# Mutating a nanobody against a Thermococcus flavodoxin-like domain

The surface this nanobody covered was a cluster of loops on a flavodoxin-like domain-containing protein from Thermococcus. It mixed aromatic rings and isoleucines with charged arginines, lysines and glutamates.

The target: MKACVIYATRRGSTKRVAEVIAEELKRMNVEVRLMDVNENPPVEDCDLLILGAPVYYERPLPEIRRFIEFHNGLRGKKVALFILCIAEKFGNAGRCYTERRYLRLMVEPIAGEVVAQKVFEGWIFKENPKTIEEARDWARRLFRLLRREKT

The starting nanobody, a 122-residue VHH: EVQLQASGGGFVQPGGSLRLSCAASGATFSNGAMGWFRQAPGKEREFVSAIFLDDDNIHYYADSVKGRFTISRDNSKNTVYLQMNSLRAEDTATYYCAWKDFYYPTDEGVYWGQGTQVTVSS

The two are predicted to dock like this:
């Protein structure tokens, strides 16, 4: 079982969350490839693709969409998606609607099977320990989904 | 050595305006963010505003200051500004500037300046 964690990042927080997810999966004896999307990572040997991007200018970084399209929508692949959003930008009242729209922009080009989606609270200055713990929990959930299908 | 110097605080009546400055030395600001936090007596330090140093169209404000405060930067002087308009008594605090080096995605890359006092009272 090979998981491929592929991220777009500008300011490092998405890379940090991707590292946490990869580390937690490795602890559970999953083979993991962790790569920046700009390195044009191969996808053919991935049993699960985990794609992550931060939100800037009201959309996930476009490198992730371009990567999905380059690989024919990741047809035949299982895909998990996450985004990082900074909560201060939107206030509590509009948060759920806006976050669903951002996730939809990542889902739209995918021809594979989307098996999980997650929104994490991003940060600028200080790493958010709640976000880090949620990333570990989400990685454990992804592992359980993968194990269920192997039996 | 990174050093941040905040200035421009003072005493002002409600409805007034102040402009804070934060000058930085000892670093190149090509990949990071600068911003403002504040701390009133007996309260925790809270986020006010931030701007990315490589894209001045990416900026953030706490809900309590949106529409009243404007953050801006001058990279030629390694300085960020906070224009504070329509000041209220609850804006009274020590204001701290901060710089984040995105090379260090954890807390290691955060640098704090000394504070400047803002007092809003009749």
């Amino acid at each position: 079982m090979k998981a491929c964690v592929i991220y777009a990042t500008r300011r490092g927080s998405t890379k940090r969350v991707a590292e946490v997810i990869a580390e937690e999966l490795k602890r559970m004896n999953v083979e993991v490839r962790l790569m920046d999307v700009n390195e044009n990572p191969p996808v053919e040997d991935c049993d699960l693709l985990i794609l992550g991007a931060p939100v800037y200018y009201e959309r996930p970084l476009p490198e992730i969409r371009r990567f999905i399209e380059f690989h024919n929508g990741l047809r035949g692949k299982k895909v998990a998606l996450f985004i990082l959003c900074i909560a201060e930008k939107f206030g509590n009242a509009g948060r759920c609607y806006t976050e669903r729209r951002y996730l939809r922009l990542m889902v739209e080009p995918i021809a594979g099977e989307v098996v999980a989606q997650k929104v994490f609270e991003g940060w600028i200055f200080k790493e958010n320990p709640k976000t880090i713990e949620e990333a570990r929990d989400w990685a454990r959930r992804l592992f359980r989904l993968l194990r269920r299908e192997k039996t | 050595e990174v050093q941040l110097q905040a200035s421009g605080g003072g005493f002002v009546q409600p409805g007034g305006s102040l402009r804070l400055s934060c000058a930085a030395s000892g670093a190149t600001f090509s990949n990071g963010a600068m911003g403002w936090f504040r701390q009133a007596p007996g309260k925790e330090r809270e986020f006010v505003s931030a701007i990315f140093l490589d894209d001045d169209n990416i900026h953030y404000y706490a809900d309590s200051v949106k529409g009243r405060f404007t953050i801006s930067r001058d990279n030629s002087k390694n300085t960020v500004y906070l224009q504070m308009n329509s000041l209220r008594a609850e804006d009274t605090a020590t204001y701290y500037c901060a710089w984040k080096d995105f090379y260090y995605p954890t807390d290691e890359g955060v640098y704090w300046g000394q504070g400047t006092q803002v007092t809003v009272s009749s």

Every structure and binding effect here was computed, and none was measured. Residues are numbered sequentially along each chain, not by an antibody scheme. Each design was built on the running best and compared with it.

## D54R

D54R was expected to weaken binding. The binder's D54, in CDR2, had formed a salt bridge with target R11, and the mutant had no reliable pose. Putting one positive charge beside another probably replaced attraction with repulsion.

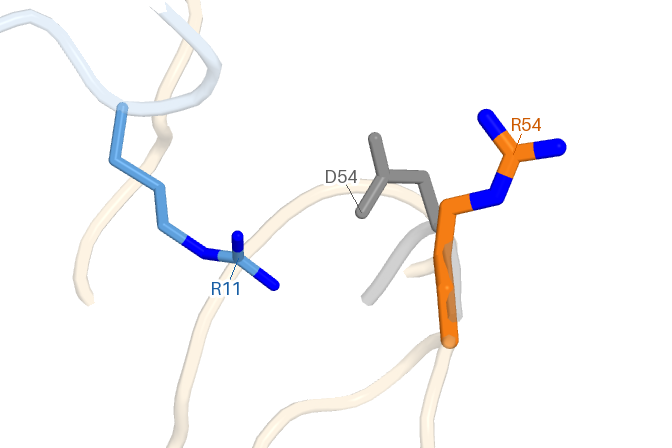
D54R beside target R11, with the old side chain in gray, the new one in orange and the target in blue. The close-ups each come from a single predicted structure, whose polar contacts are dashed; a bond that most other predictions lack is treated as absent in the text.

## A50R

Predicted binding after A50R was worse than that of the running best. This CDR2 alanine had rested against target F125, and with arginine the complex could not be modelled confidently. A long, charged side chain likely fitted poorly against that nonpolar ring.

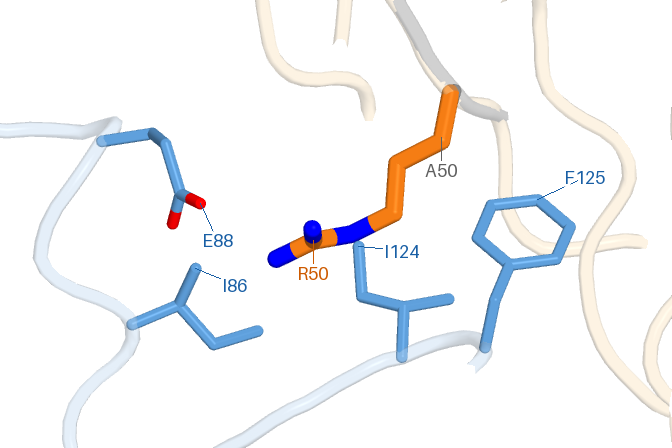
A50R laid onto the earlier design's pose, with target I86, E88, I124 and F125.

## F52W

F52W was expected to lower affinity for the target. The binder's F52, in CDR2, had nestled against target R11, Y56 and I124. Tryptophan left the pose uncertain, perhaps because its double ring was too bulky for that space.

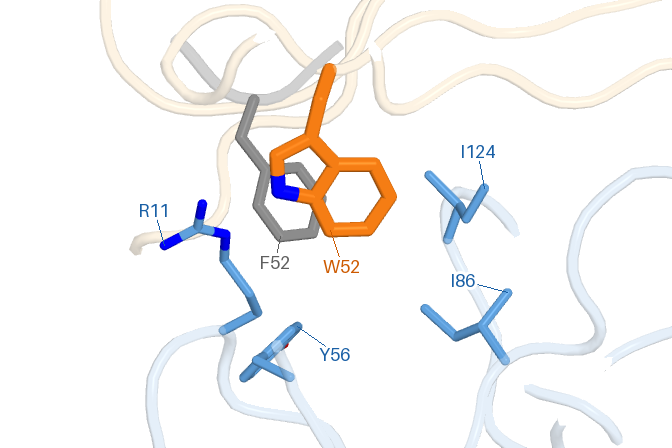
F52W with target R11, Y56, I86 and I124.

## F52V

F52V was predicted to weaken binding, and no dependable pose emerged. Valine kept the nonpolar character but was probably too short to span target R11, Y56 and I124. The starting design remained the running best.

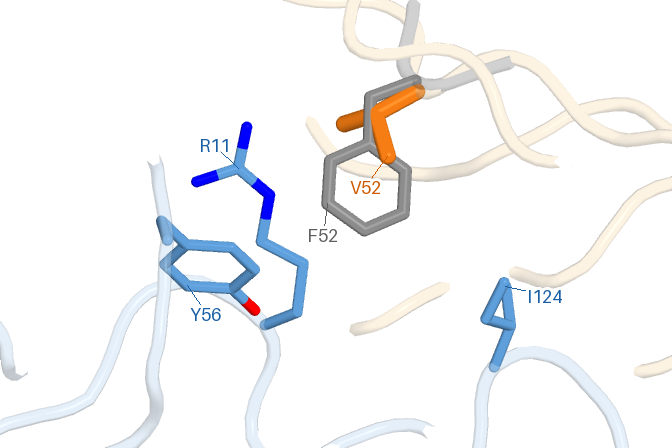
F52V laid onto the earlier design's pose, with target R11, Y56 and I124.

## F52Y and W99F

With F52Y and W99F together, modelled binding was better than that of the running best. The binder's Y52 kept the contacts with target R11, Y56 and I124, while F99 in CDR3 only grazed target F125, as the tryptophan had. These contacts did not explain the gain, and neither mutation could be credited alone. Both were carried forward.

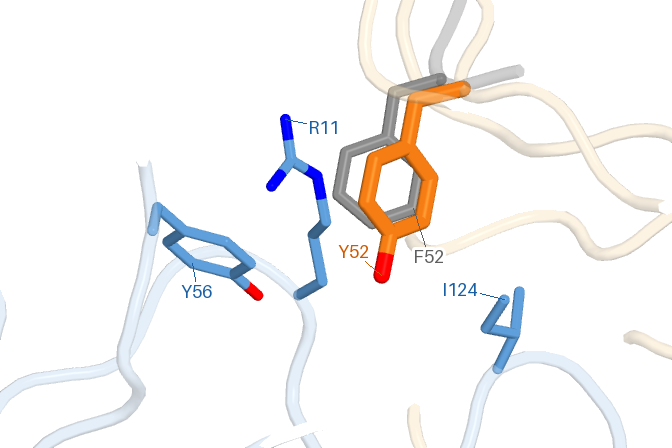
F52Y with target R11, Y56 and I124.

## D107S

D107S was expected to leave affinity about the same. The CDR3 aspartate had leaned on target K126 and hydrogen-bonded to the backbone of target E127. Serine kept only the hydrogen bond, suggesting that the charge and the lysine contact mattered little. The running best retained D107.

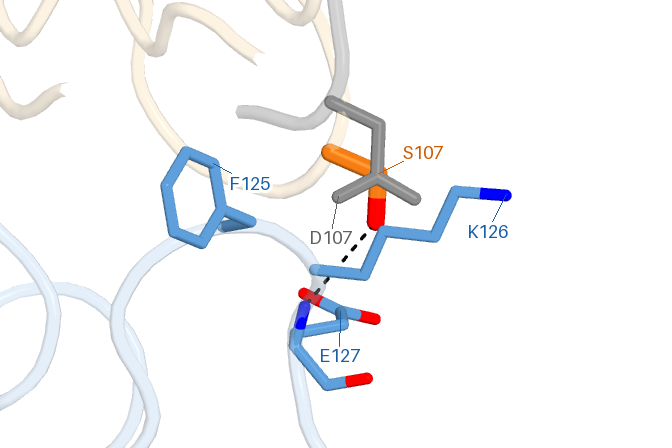
D107S with target F125, K126 and E127.

## I58T

I58T was predicted to weaken binding sharply. This CDR2 isoleucine had lain against target Y56 and Y57, and the mutant could not be placed with confidence. Threonine is also branched, but being smaller and more polar, it probably covered those rings poorly.

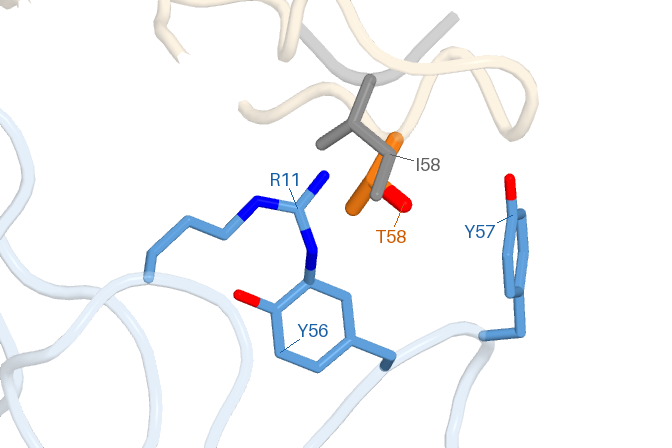
I58T with target R11, Y56 and Y57.

## Y52D

Computed binding after Y52D was far worse than that of the running best, with no trustworthy pose. Aspartate might in principle have paired with target R11, but it apparently could not replace a ring that also touched target Y56 and I124.

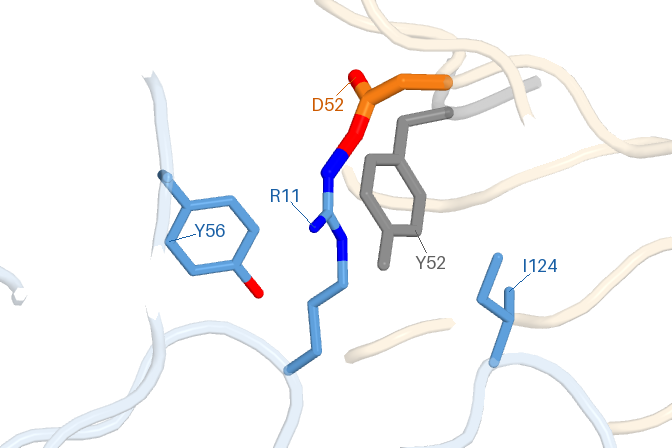
Y52D with target R11, Y56 and I124.

## G35E

G35E was expected to lower affinity greatly. The CDR1 glycine had just brushed target F125, and glutamate gave no settled pose. Its bulk, its charge or both may have been unwelcome so near the ring.

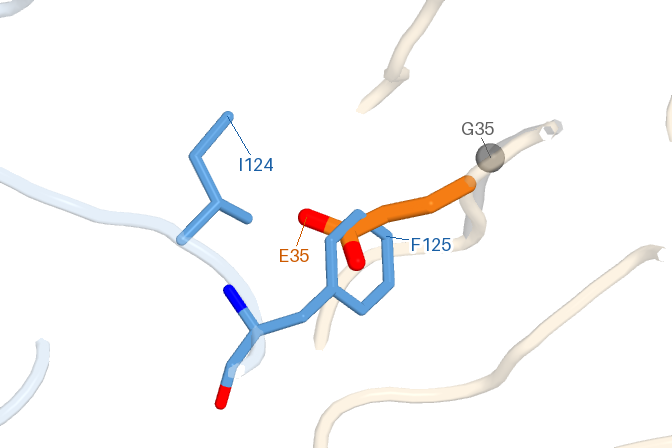
G35E laid onto the earlier design's pose, with target I124 and F125.

## Y52I

Y52I was predicted to weaken binding severely, leaving the pose in doubt. Like valine, isoleucine offered a branched hydrocarbon where a flat ring had met target R11, Y56 and I124. Shape seemed to matter here as well as greasiness.

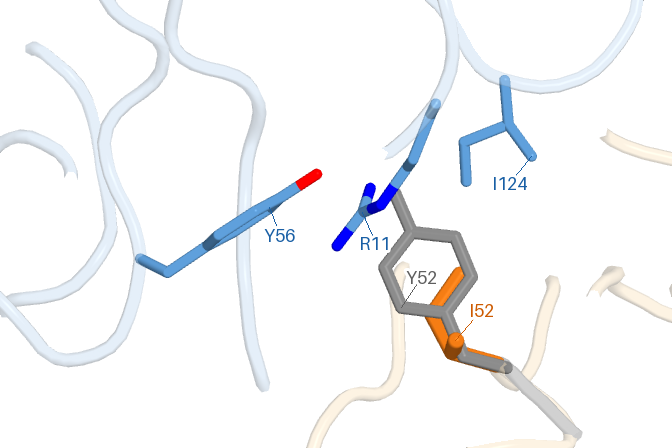
Y52I with target R11, Y56 and I124.

## Y52K

After Y52K, predicted binding fell far below that of the running best, and the model found no convincing arrangement. Lysine removed the ring and brought a positive charge near target R11, either of which could have hurt.

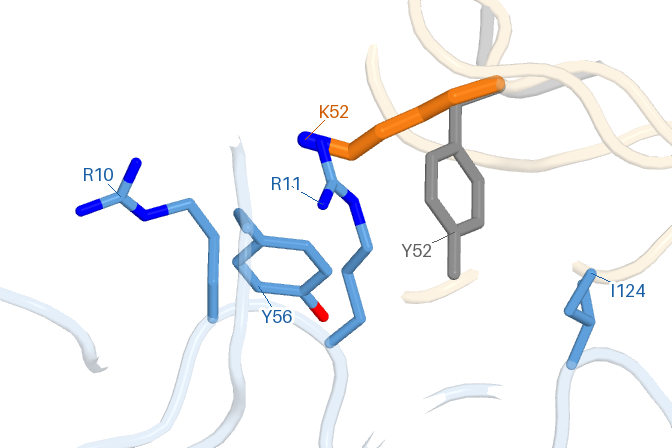
Y52K laid onto the earlier design's pose, with target R10, R11, Y56 and I124.

## Y52H and D56E

Y52H and D56E together were expected to lower affinity substantially, and no reliable pose resulted. The binder's D56, in CDR2, had made no stable target contact, so suspicion fell on the smaller, more polar ring at 52, though the two effects were not separated. The running best kept Y52 and D56.

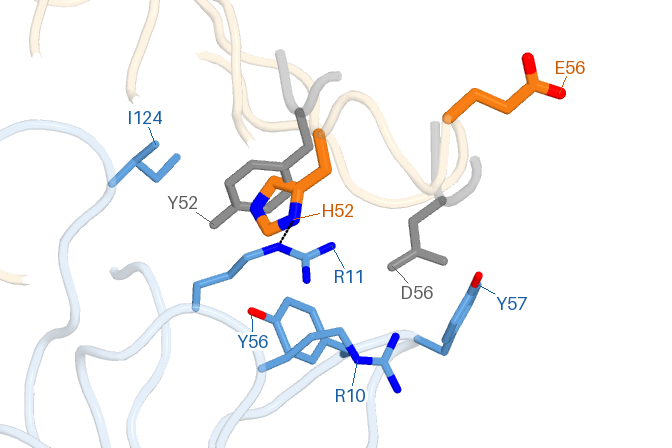
Y52H and D56E with target R10, R11, Y56, Y57 and I124.

## F102Y

F102Y was expected to improve binding. In the running best this CDR3 ring had rested on target R11. Tyrosine kept that contact and added a hydrogen bond to the backbone of target I124, plausibly tying two target loops to one side chain.

Elsewhere, the binder's F47 and A50 gained contact with target I124, and its V110 shifted from target F125 to K126. F102Y joined the running best.

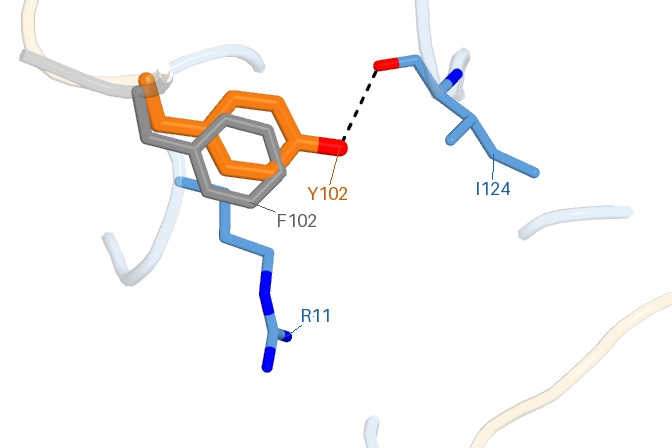
F102Y with target R11 and I124.

## G35A

Modelled binding after G35A was far worse than that of the running best. One added methyl group near target F125 was enough to make the pose uncertain. Together with G35E, this suggested that the position had no room for a side chain, or needed glycine's backbone freedom.

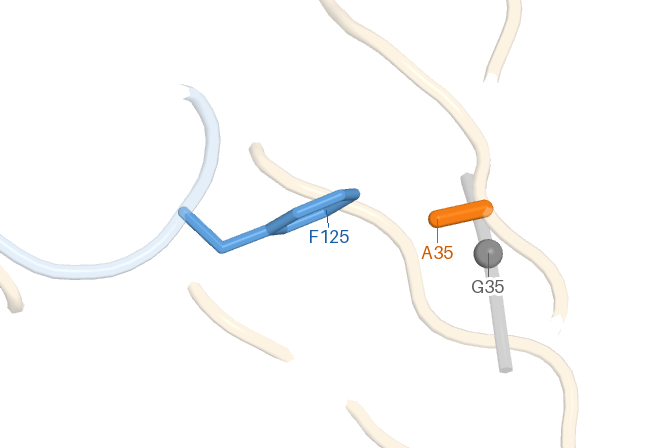
G35A with target F125.

## N31H and Y102D

N31H and Y102D together were expected to lower affinity steeply. Binder position 31, in CDR1, made no lasting target contact before or after. D102 still touched target R11 and formed a salt bridge with it, but lost the hydrogen bond to target I124.

The binder's P105 also met target G12, while its V110 left target K126. The new salt bridge apparently did not make up for the losses, though neither mutation was tested alone. Both were dropped.

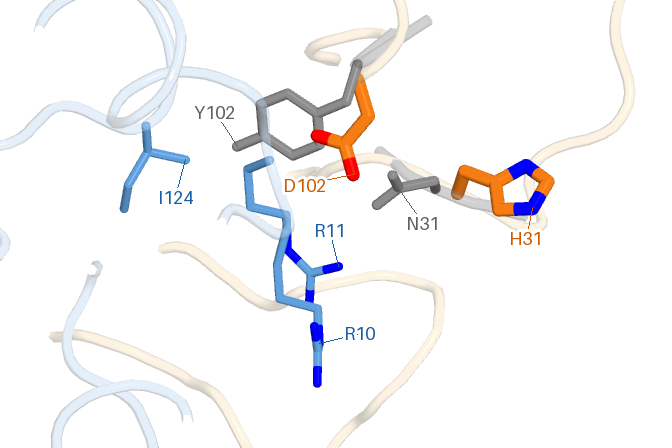
Y102D and N31H with target R10, R11 and I124.

## N31W

N31W was predicted to improve binding. Where asparagine had made no persistent contact, tryptophan hydrogen-bonded to the backbone of target R10, probably helped by its longer reach. A salt bridge also appeared elsewhere, between the binder's framework K66 and target E88. N31W was carried forward.

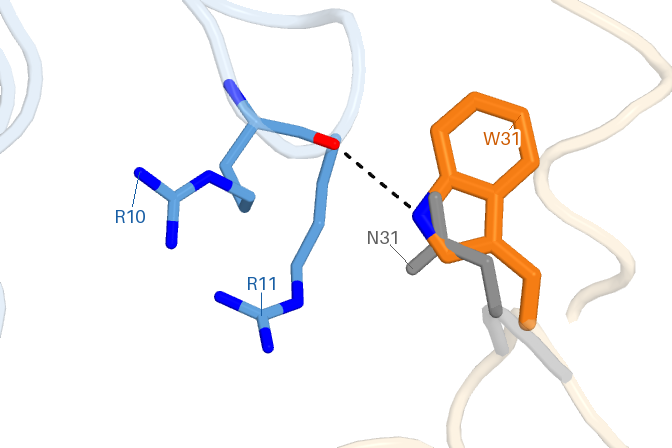
N31W with target R10 and R11.

## Y102L

Predicted binding after Y102L was far worse than that of the running best. Leucine still touched target R11 but had no hydroxyl to bond with the I124 backbone. The binder's A33 lost contact with target F125, and its F47 and A50 with target I124.

New packing of binder W31 on target R10 and binder Y52 on target I124 evidently did not compensate. The tyrosine, which was retained, may have helped seat the wider interface.

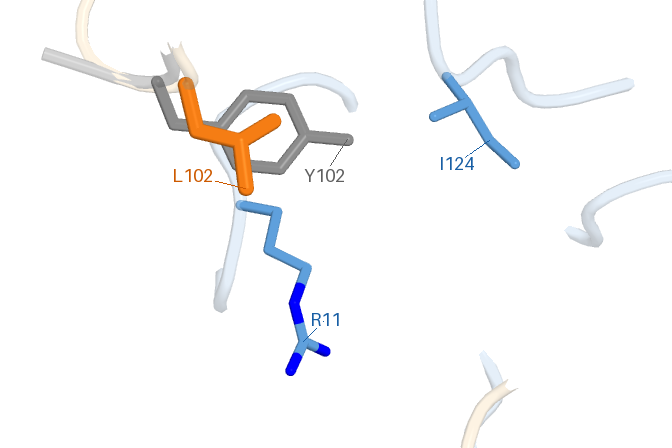
Y102L with target R11 and I124.

## The overall best design

The best design carried N31W, F52Y, W99F and F102Y. Its predicted binding was far better than that of the starting nanobody, although its interface was modelled with only moderate confidence.

Its sequence: EVQLQASGGGFVQPGGSLRLSCAASGATFSWGAMGWFRQAPGKEREFVSAIYLDDDNIHYYADSVKGRFTISRDNSKNTVYLQMNSLRAEDTATYYCAFKDYYYPTDEGVYWGQGTQVTVSS

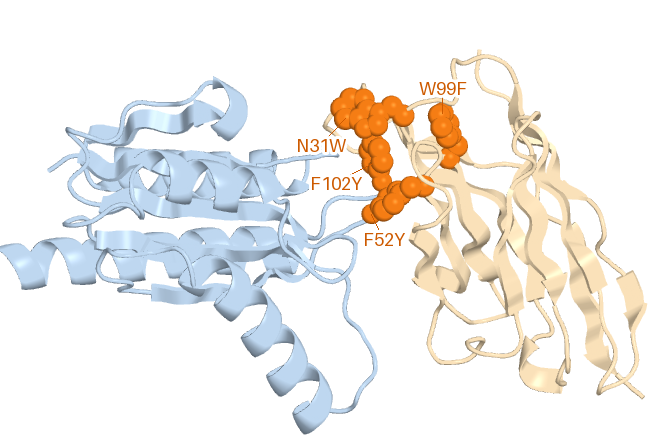
The final complex, with the target in pale blue, the binder in pale orange and side chains that differ from the start as orange spheres.

## What this target wants

Around target R11, the predictions favored an acid at binder position 54 and six-membered aromatic rings at 52 and 102. Phenylalanine or tyrosine suited 52, while tyrosine did best at 102, where it could bond to the target's I124 backbone. Tryptophan at binder position 31 extended the interface to target R10.

Against target Y56 and Y57, they favored nonpolar isoleucine over threonine at binder position 58. Beside target F125, they favored staying small, with glycine at 35 and alanine at 50. The binder's F37, F47, Y60, A98 and K100 also lined the patch formed by target I86, I124 and F125, but were never varied. Position 107 accepted either aspartate or serine.

The predictions argued against positive charge next to target R11, added bulk near target F125, and larger, aliphatic or charged replacements at binder position 52. They also gave no support to trading either aromatic ring for an acid, even when a salt bridge formed.